The target is a MarR family winged helix-turn-helix transcriptional regulator from Paenibacillaceae.

Target sequence: MQVLISAELAPYRIGSGQYIFLMVIAFQEAITQKALSEKLLIDKTTTAKAIAKLEAESYVRREADPADNRYQLIYLTESGREVVPKVQQALDRVKNKTRKGITDEEYDLMMVSLKKVLRNLSE

Starting minibinder: QSEKDFIEAIRLYFKARSLAPRAERRARRARRRGRREEAEEEEEIASLLRIIARIAGVLSFGFLPP

Computed backbone of the complex, before any changes:
Amino acid sequence: MQVLISAELAPYRIGSGQYIFLMVIAFQEAITQKALSEKLLIDKTTTAKAIAKLEAESYVRREADPADNRYQLIYLTESGREVVPKVQQALDRVKNKTRKGITDEEYDLMMVSLKKVLRNLSE
Amino acid sequence: QSEKDFIEAIRLYFKARSLAPRAERRARRARRRGRREEAEEEEEIASLLRIIARIAGVLSFGFLPP
């Protein structure tokens, strides 16, 4: 059973490279591109491209950080606020297919185990 | 809780995704040097890393708070 997140998001013109940023911004508005990159472990260039695409679709906007004019804070637009619930519903459909019958405890154990495998493969 | 789980899964996804090309490059170097067993081991590592990234990506993308 293939998870088709790109197909679920196509009606909103949101690609697999952008929806992660949109949802993090929805959860924590007034965030800088630097903070997004650090939070997600994604390089600054990739982050900037994703934000620019979301801005081009009018889902986010930028304002100068009043505490530090060198940085811009990122906010949802009204269109962004309207699309987030629709994106969330699409993500919930994917989650229901992939996590059916998995408890929170089982999920946590799986993540711990995958992190250990990753660490072993990195040595 | 659910935000932390989401962020951790995304970080696992991107970490695994960043490491797979490194293993692929090591495999190519090993093949150029005639080290078949080393190349096959590195190819297997790259495959496992991409599987981990796919699992983490799928599981993390639907885990957002209501």

Every structure and binding outcome here is a computational prediction, and none comes from an experiment.

Q: How does the starting binder fare with the swaps R11Y and F61A?

A: It is predicted to bind far more weakly and is set aside. Binder R11 hydrogen-bonded to the backbone of target E38 and K39, while binder F61 rested against target Y19 and I20. Changing a polar contact and removing a hydrophobic ring could both matter, but the variant has no reliable placement to inspect.

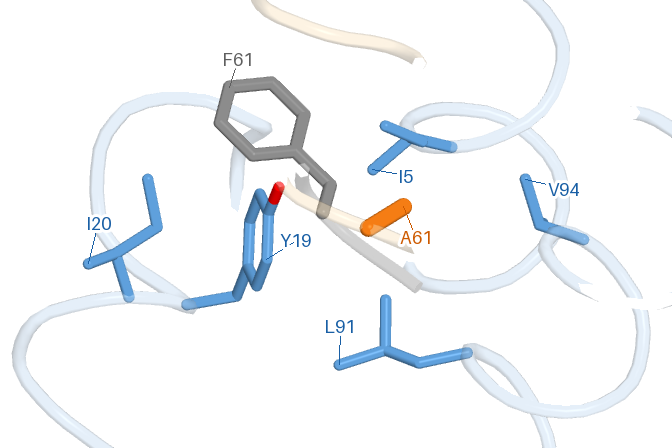
F61A near target Y19, I20 and L91, with the old side chain gray, the new one orange and target residues blue. Throughout, dashed lines are the polar contacts of just the one model drawn; some don't hold up in repeat predictions, and the text doesn't count them.

Q: What happens with I45R, L48A, R54V and F61Q?

A: Predicted binding is about the same, so the start remains the running best. The binder shifts, with its R45 hydrogen-bonding to the backbone of target L121 while its shortened A48 only grazes that leucine. Binder Q61 leaves target Y19 and I20 for hydrogen bonds with M1 and T98. The gains may offset the lost packing.

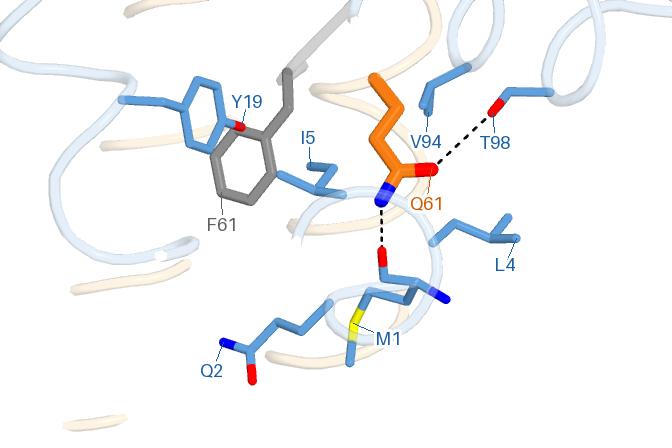
F61Q with target M1, I5, Y19, V94 and T98.

Q: What do I45E and I52L do together?

A: The pair is predicted to diminish binding and is dropped. These isoleucines in the binder's second helix lay against target L121 and V117, respectively. A negative charge or a differently branched side chain may suit that hydrophobic surface poorly, though the new arrangement is uncertain.

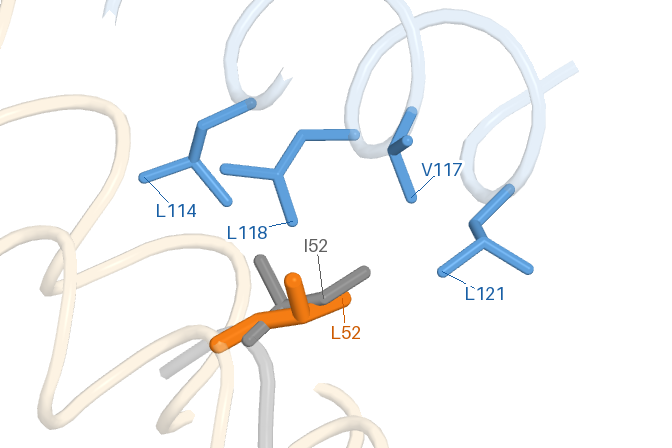
I52L with target L114, V117, L118 and L121.

Q: How about K15L, I52L, L59E and F61Y?

A: This variant is less likely to bind, by the model, and the start stays. Binder L59 had nestled against target Y107 and M110, where glutamate would put a charge in place of nonpolar packing. With four swaps and no dependable structure, that is only one possible cause.

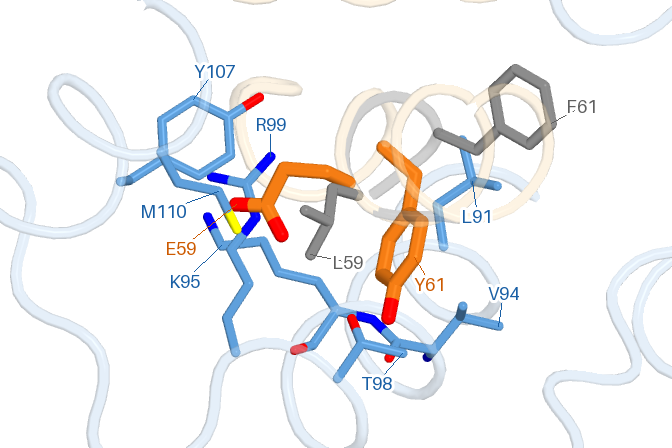
F61Y and L59E laid onto the earlier design's pose, with target V94, R99, Y107 and M110.

Q: What follows from K15F and I52V?

A: The binder is predicted to bind more weakly, so neither is kept. Its K15 had touched target L118, and its I52 target V117; the variant cannot be placed with confidence. Every round replacing I52 so far has lost ground, hinting that its shape matters, although it never changes alone.

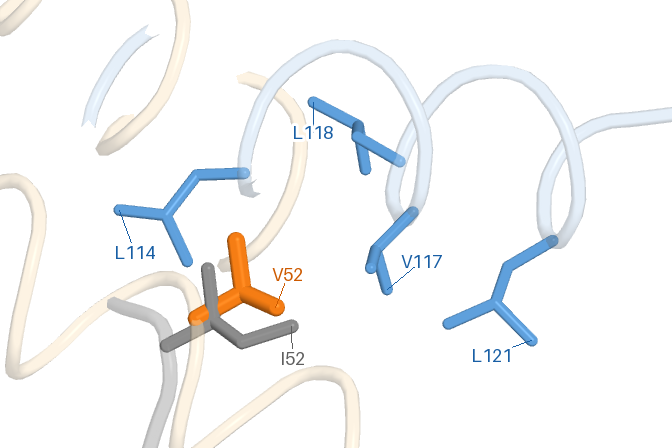
I52V with target L114, V117, L118 and L121.

Q: How do L12H and F14W affect the binder's first helix?

A: They are predicted to diminish binding and are discarded. Binder L12 reached target M111, L114, K115 and L118, but in the shifted complex the more polar histidine keeps only the last two. Binder W14 holds target I42 and loses I20. Thinner hydrophobic packing plausibly explains the decline.

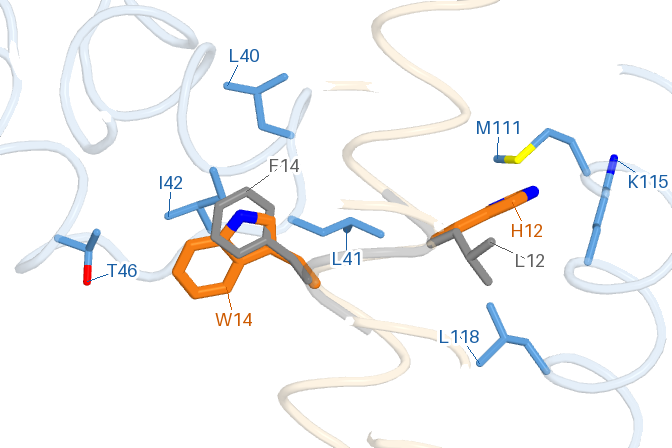
L12H and F14W with target I42, M111, K115 and L118.

Q: What comes of A16S and S60A?

A: The pair is predicted to boost binding and gives a new running best. Binder position 16 still only brushes target L118, while the backbone of binder A60 now hydrogen-bonds to target Y19. Elsewhere, binder S2 bonds to target Q88, and binder D5 forms a salt bridge with target R99. The benefit may come from these added polar links.

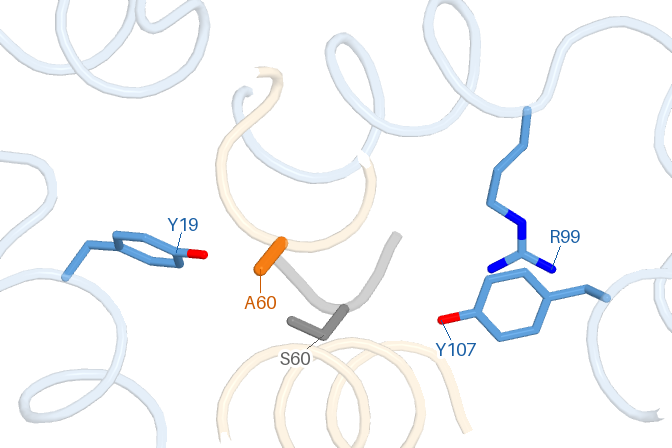
S60A with target Y19, R99 and Y107.

Q: How does that design respond to L19A and R54S?

A: It becomes far less likely to bind, by the model, and the swaps are dropped. Binder L19 only skimmed target L118 and S122, and binder R54 hardly met target M1. Such light contacts do not explain the drop, and no trustworthy arrangement emerges.

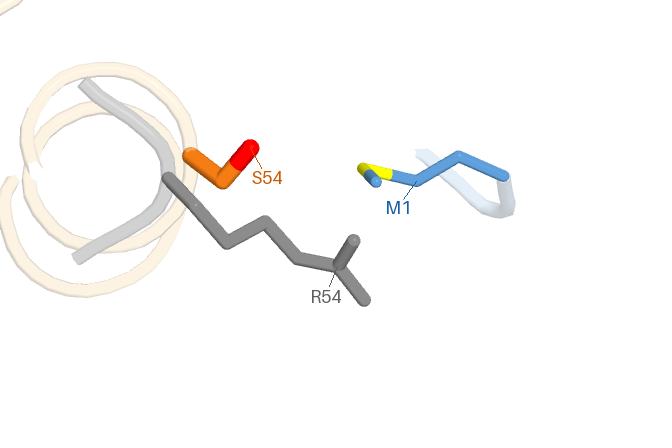
R54S laid onto the earlier design's pose, with target M1.

Q: What is the effect of E8Y and L64S?

A: They are predicted to diminish binding sharply, so the running best stands. Tyrosine cannot make binder E8's salt bridge with target K115. In the binder's tail, serine lacks the hydrophobic bulk that L64 set against target Q2 and L4. Either loss could matter, as the variant's position is unresolved.

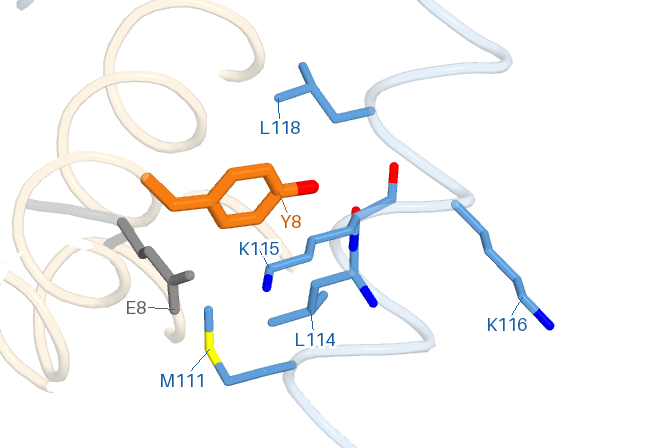
E8Y with target M111, K115 and L118.

Q: Where do D5E and K15Q lead?

A: The result is predicted to bind more tightly and becomes the running best. Binder Q15 keeps the lysine's contacts with target L41 and L118, without its charge. Binder E5 loses the salt bridge to target R99 and stays near the like-charged D108, so the swapped residues do not explain the gain. New packing might: binder F6 meets target M23 and V24, and binder I7 meets target K39.

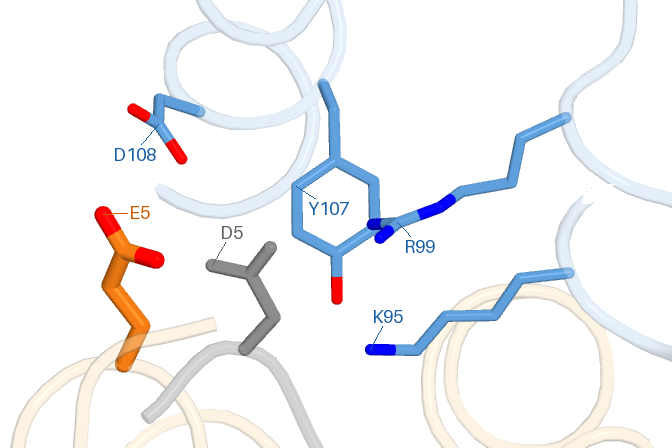
D5E with target K95, R99, Y107 and D108.

Q: What happens on adding E3W, R11Q, I45R and F63I?

A: The design is more likely to bind, by the model, and all four swaps carry forward. Binder position 3 gives up a salt bridge with target K39 and spreads its new ring across M23, V24, F27 and Q88, a largely hydrophobic patch. Binder Q11 preserves the hydrogen bond to target K39's backbone, and binder R45 adds one to target L121's. Binder position 63 moves from target I5, S16 and I20 to M1 and V3. No single swap can take the credit.

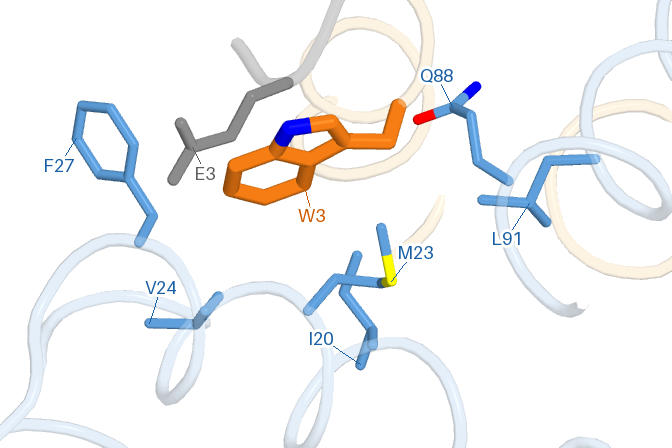
E3W with target M23, V24, F27 and Q88, the old binder laid onto the new pose.

Q: How does this running best take Q1M and F61L?

A: It is predicted to bind far more weakly, and both are rejected. Binder M1 gains contact with target Y107, but binder position 61 loses its backbone hydrogen bonds with target L4 and I5 and moves toward L91, V94 and K95. As the binder shifts, its S2 also lets go of target Q88 and D92. The new packing apparently cannot compensate.

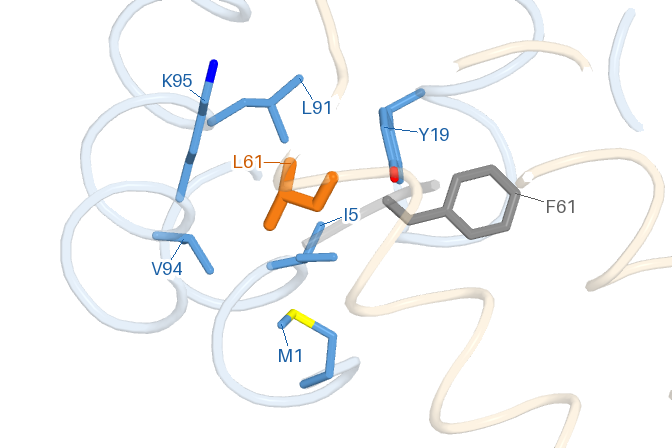
F61L with target I5, Y19, L91 and V94, the old binder laid onto the new pose.

Q: And if F61L is paired with I10A?

A: This pair too is predicted to diminish binding greatly and is left behind. Binder L61 relocates as before, and the small binder A10 retains target I20 but loses Y19 and I42. The shared swap makes F61L a likely contributor, leaving the cost of I10A unclear.

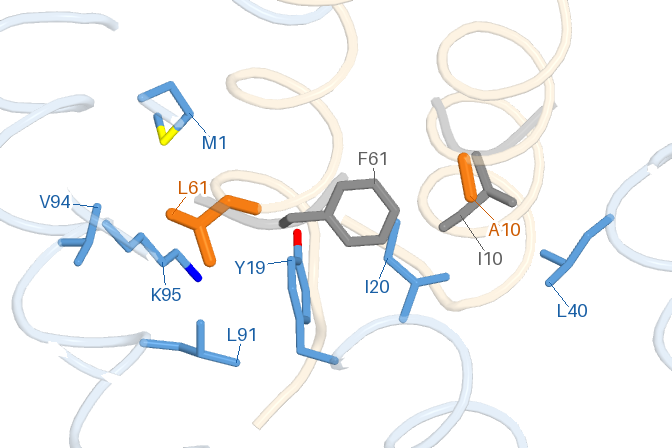
F61L and I10A with target Y19, I20 and V94, the old binder laid onto the new pose.

Q: What do F14W and L64G bring?

A: The variant is much less likely to bind, by the model, and is not kept. Binder W14 adds target T46 to its contact with I42. Binder G64, however, loses both the backbone pairing with target Q2 and the packing against L4. A more flexible tail may be responsible, though F14W also featured in an earlier decline.

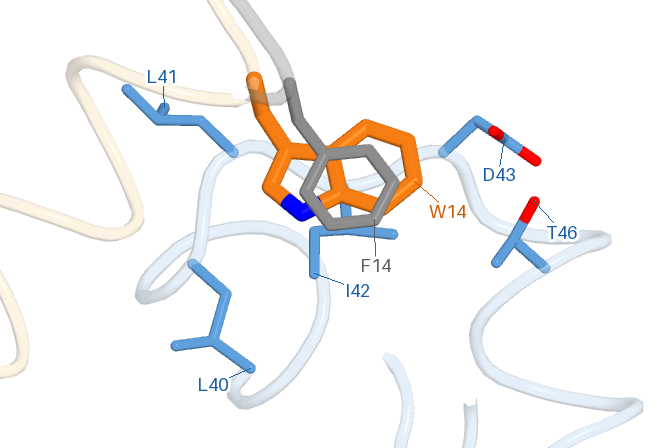
F14W with target L40, I42 and T46.

Q: How do W3L and P65F compare with the running best?

A: Predicted binding is essentially unchanged, and the running best stays. Binder L3 keeps only target M23 from the tryptophan's patch, while binder F65 touches target M1 as the proline did. Binder I7 picks up target V24, perhaps compensating, so tryptophan does not appear essential.

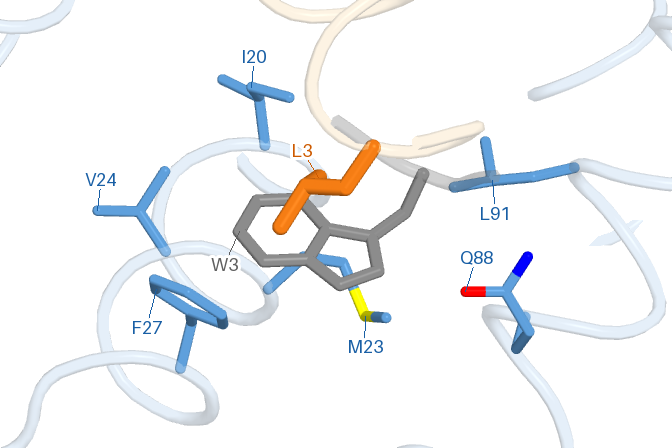
W3L with target M23, V24, F27 and Q88.

Q: What results from K4R, L19K, A60G and I63G?

A: The variant is predicted to bind about as tightly and is not adopted. Binder position 4 loses target F27, while binder K19 reaches target L118 and S122. In the shifted complex, binder G63 takes over the backbone hydrogen bond to target Y19, and binder G60 bonds to target R99. These substitutes may balance the lost packing.

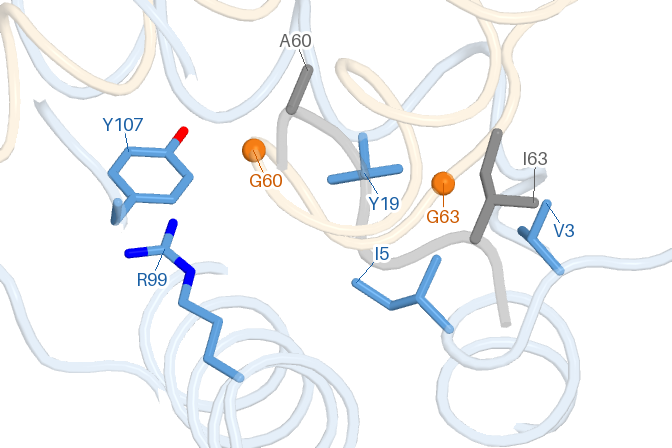
I63G and A60G with target V3, Y19 and R99, the old binder laid onto the new pose.

Q: What about W3N, K4W, E5Y and Q11W?

A: Together they are predicted to diminish binding severely, and none is retained. Binder N3 hydrogen-bonds to target Q88 but loses V24 and F27, and binder W4 finds no lasting partner. Binder Y5 bonds to target D104 while forfeiting the salt bridges that E5 makes with target K95 and R99 in the running best. Binder W11 loses the bond to target K39's backbone. These losses probably outweigh the new contacts.

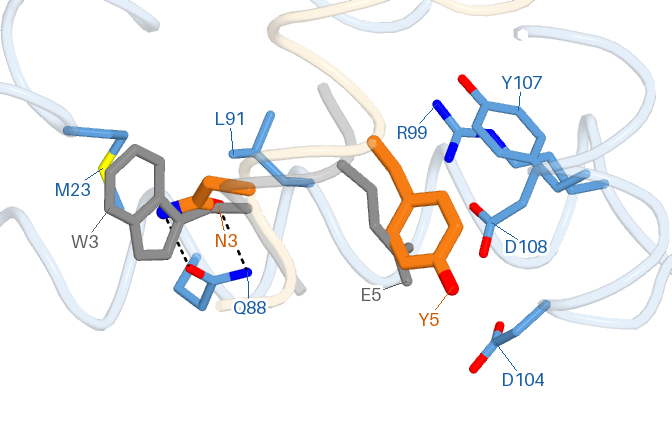
E5Y and W3N with target M23, Q88, R99, D104 and Y107.

The overall best design carries E3W, D5E, R11Q, K15Q, A16S, I45R, S60A and F63I. It is predicted to bind far more tightly than the start, with a confidently modelled interface.

Final sequence: QSWKEFIEAIQLYFQSRSLAPRAERRARRARRRGRREEAEEEEERASLLRIIARIAGVLAFGILPP

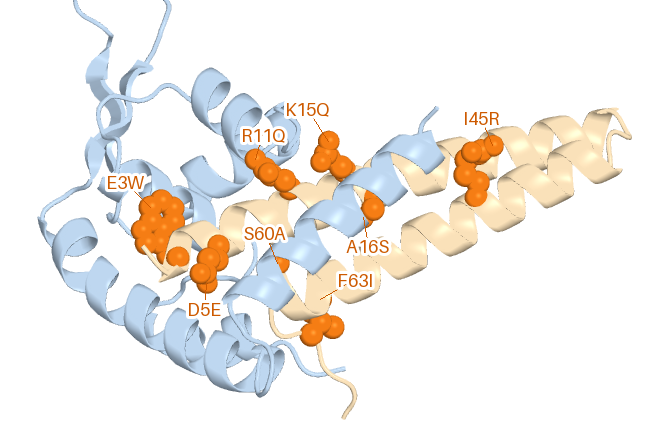
The final complex, target pale blue and binder pale orange, with side chains that differ from the start as orange spheres.

The predictions favor hydrophobic coverage of two target regions, though grouped swaps make each position's share an inference. Binder W3 (or leucine), I7, I10 and F14 cover the region around target I20, M23, F27 and I42. Binder L12, L48, L49, I52 and L59 line the target helix from Y107 to L121. Binder F61 and L64 help lay the tail along the target's N-terminus through backbone pairing.

Around this core, the predictions favor acidic binder residues at 5 and 8, facing target K95, R99 and K115. They also favor glutamine at binder 11 and arginine at 45 for bonding to the target backbone, and glutamine at 15. Swaps to avoid, all seen only in combinations that lower predicted binding, include aromatics at binder 5, 8 or 11, histidine at 12, tryptophan at 14, glutamate at 45 or 59, leucine or valine at 52, leucine at 61, and small residues at 10 or 64.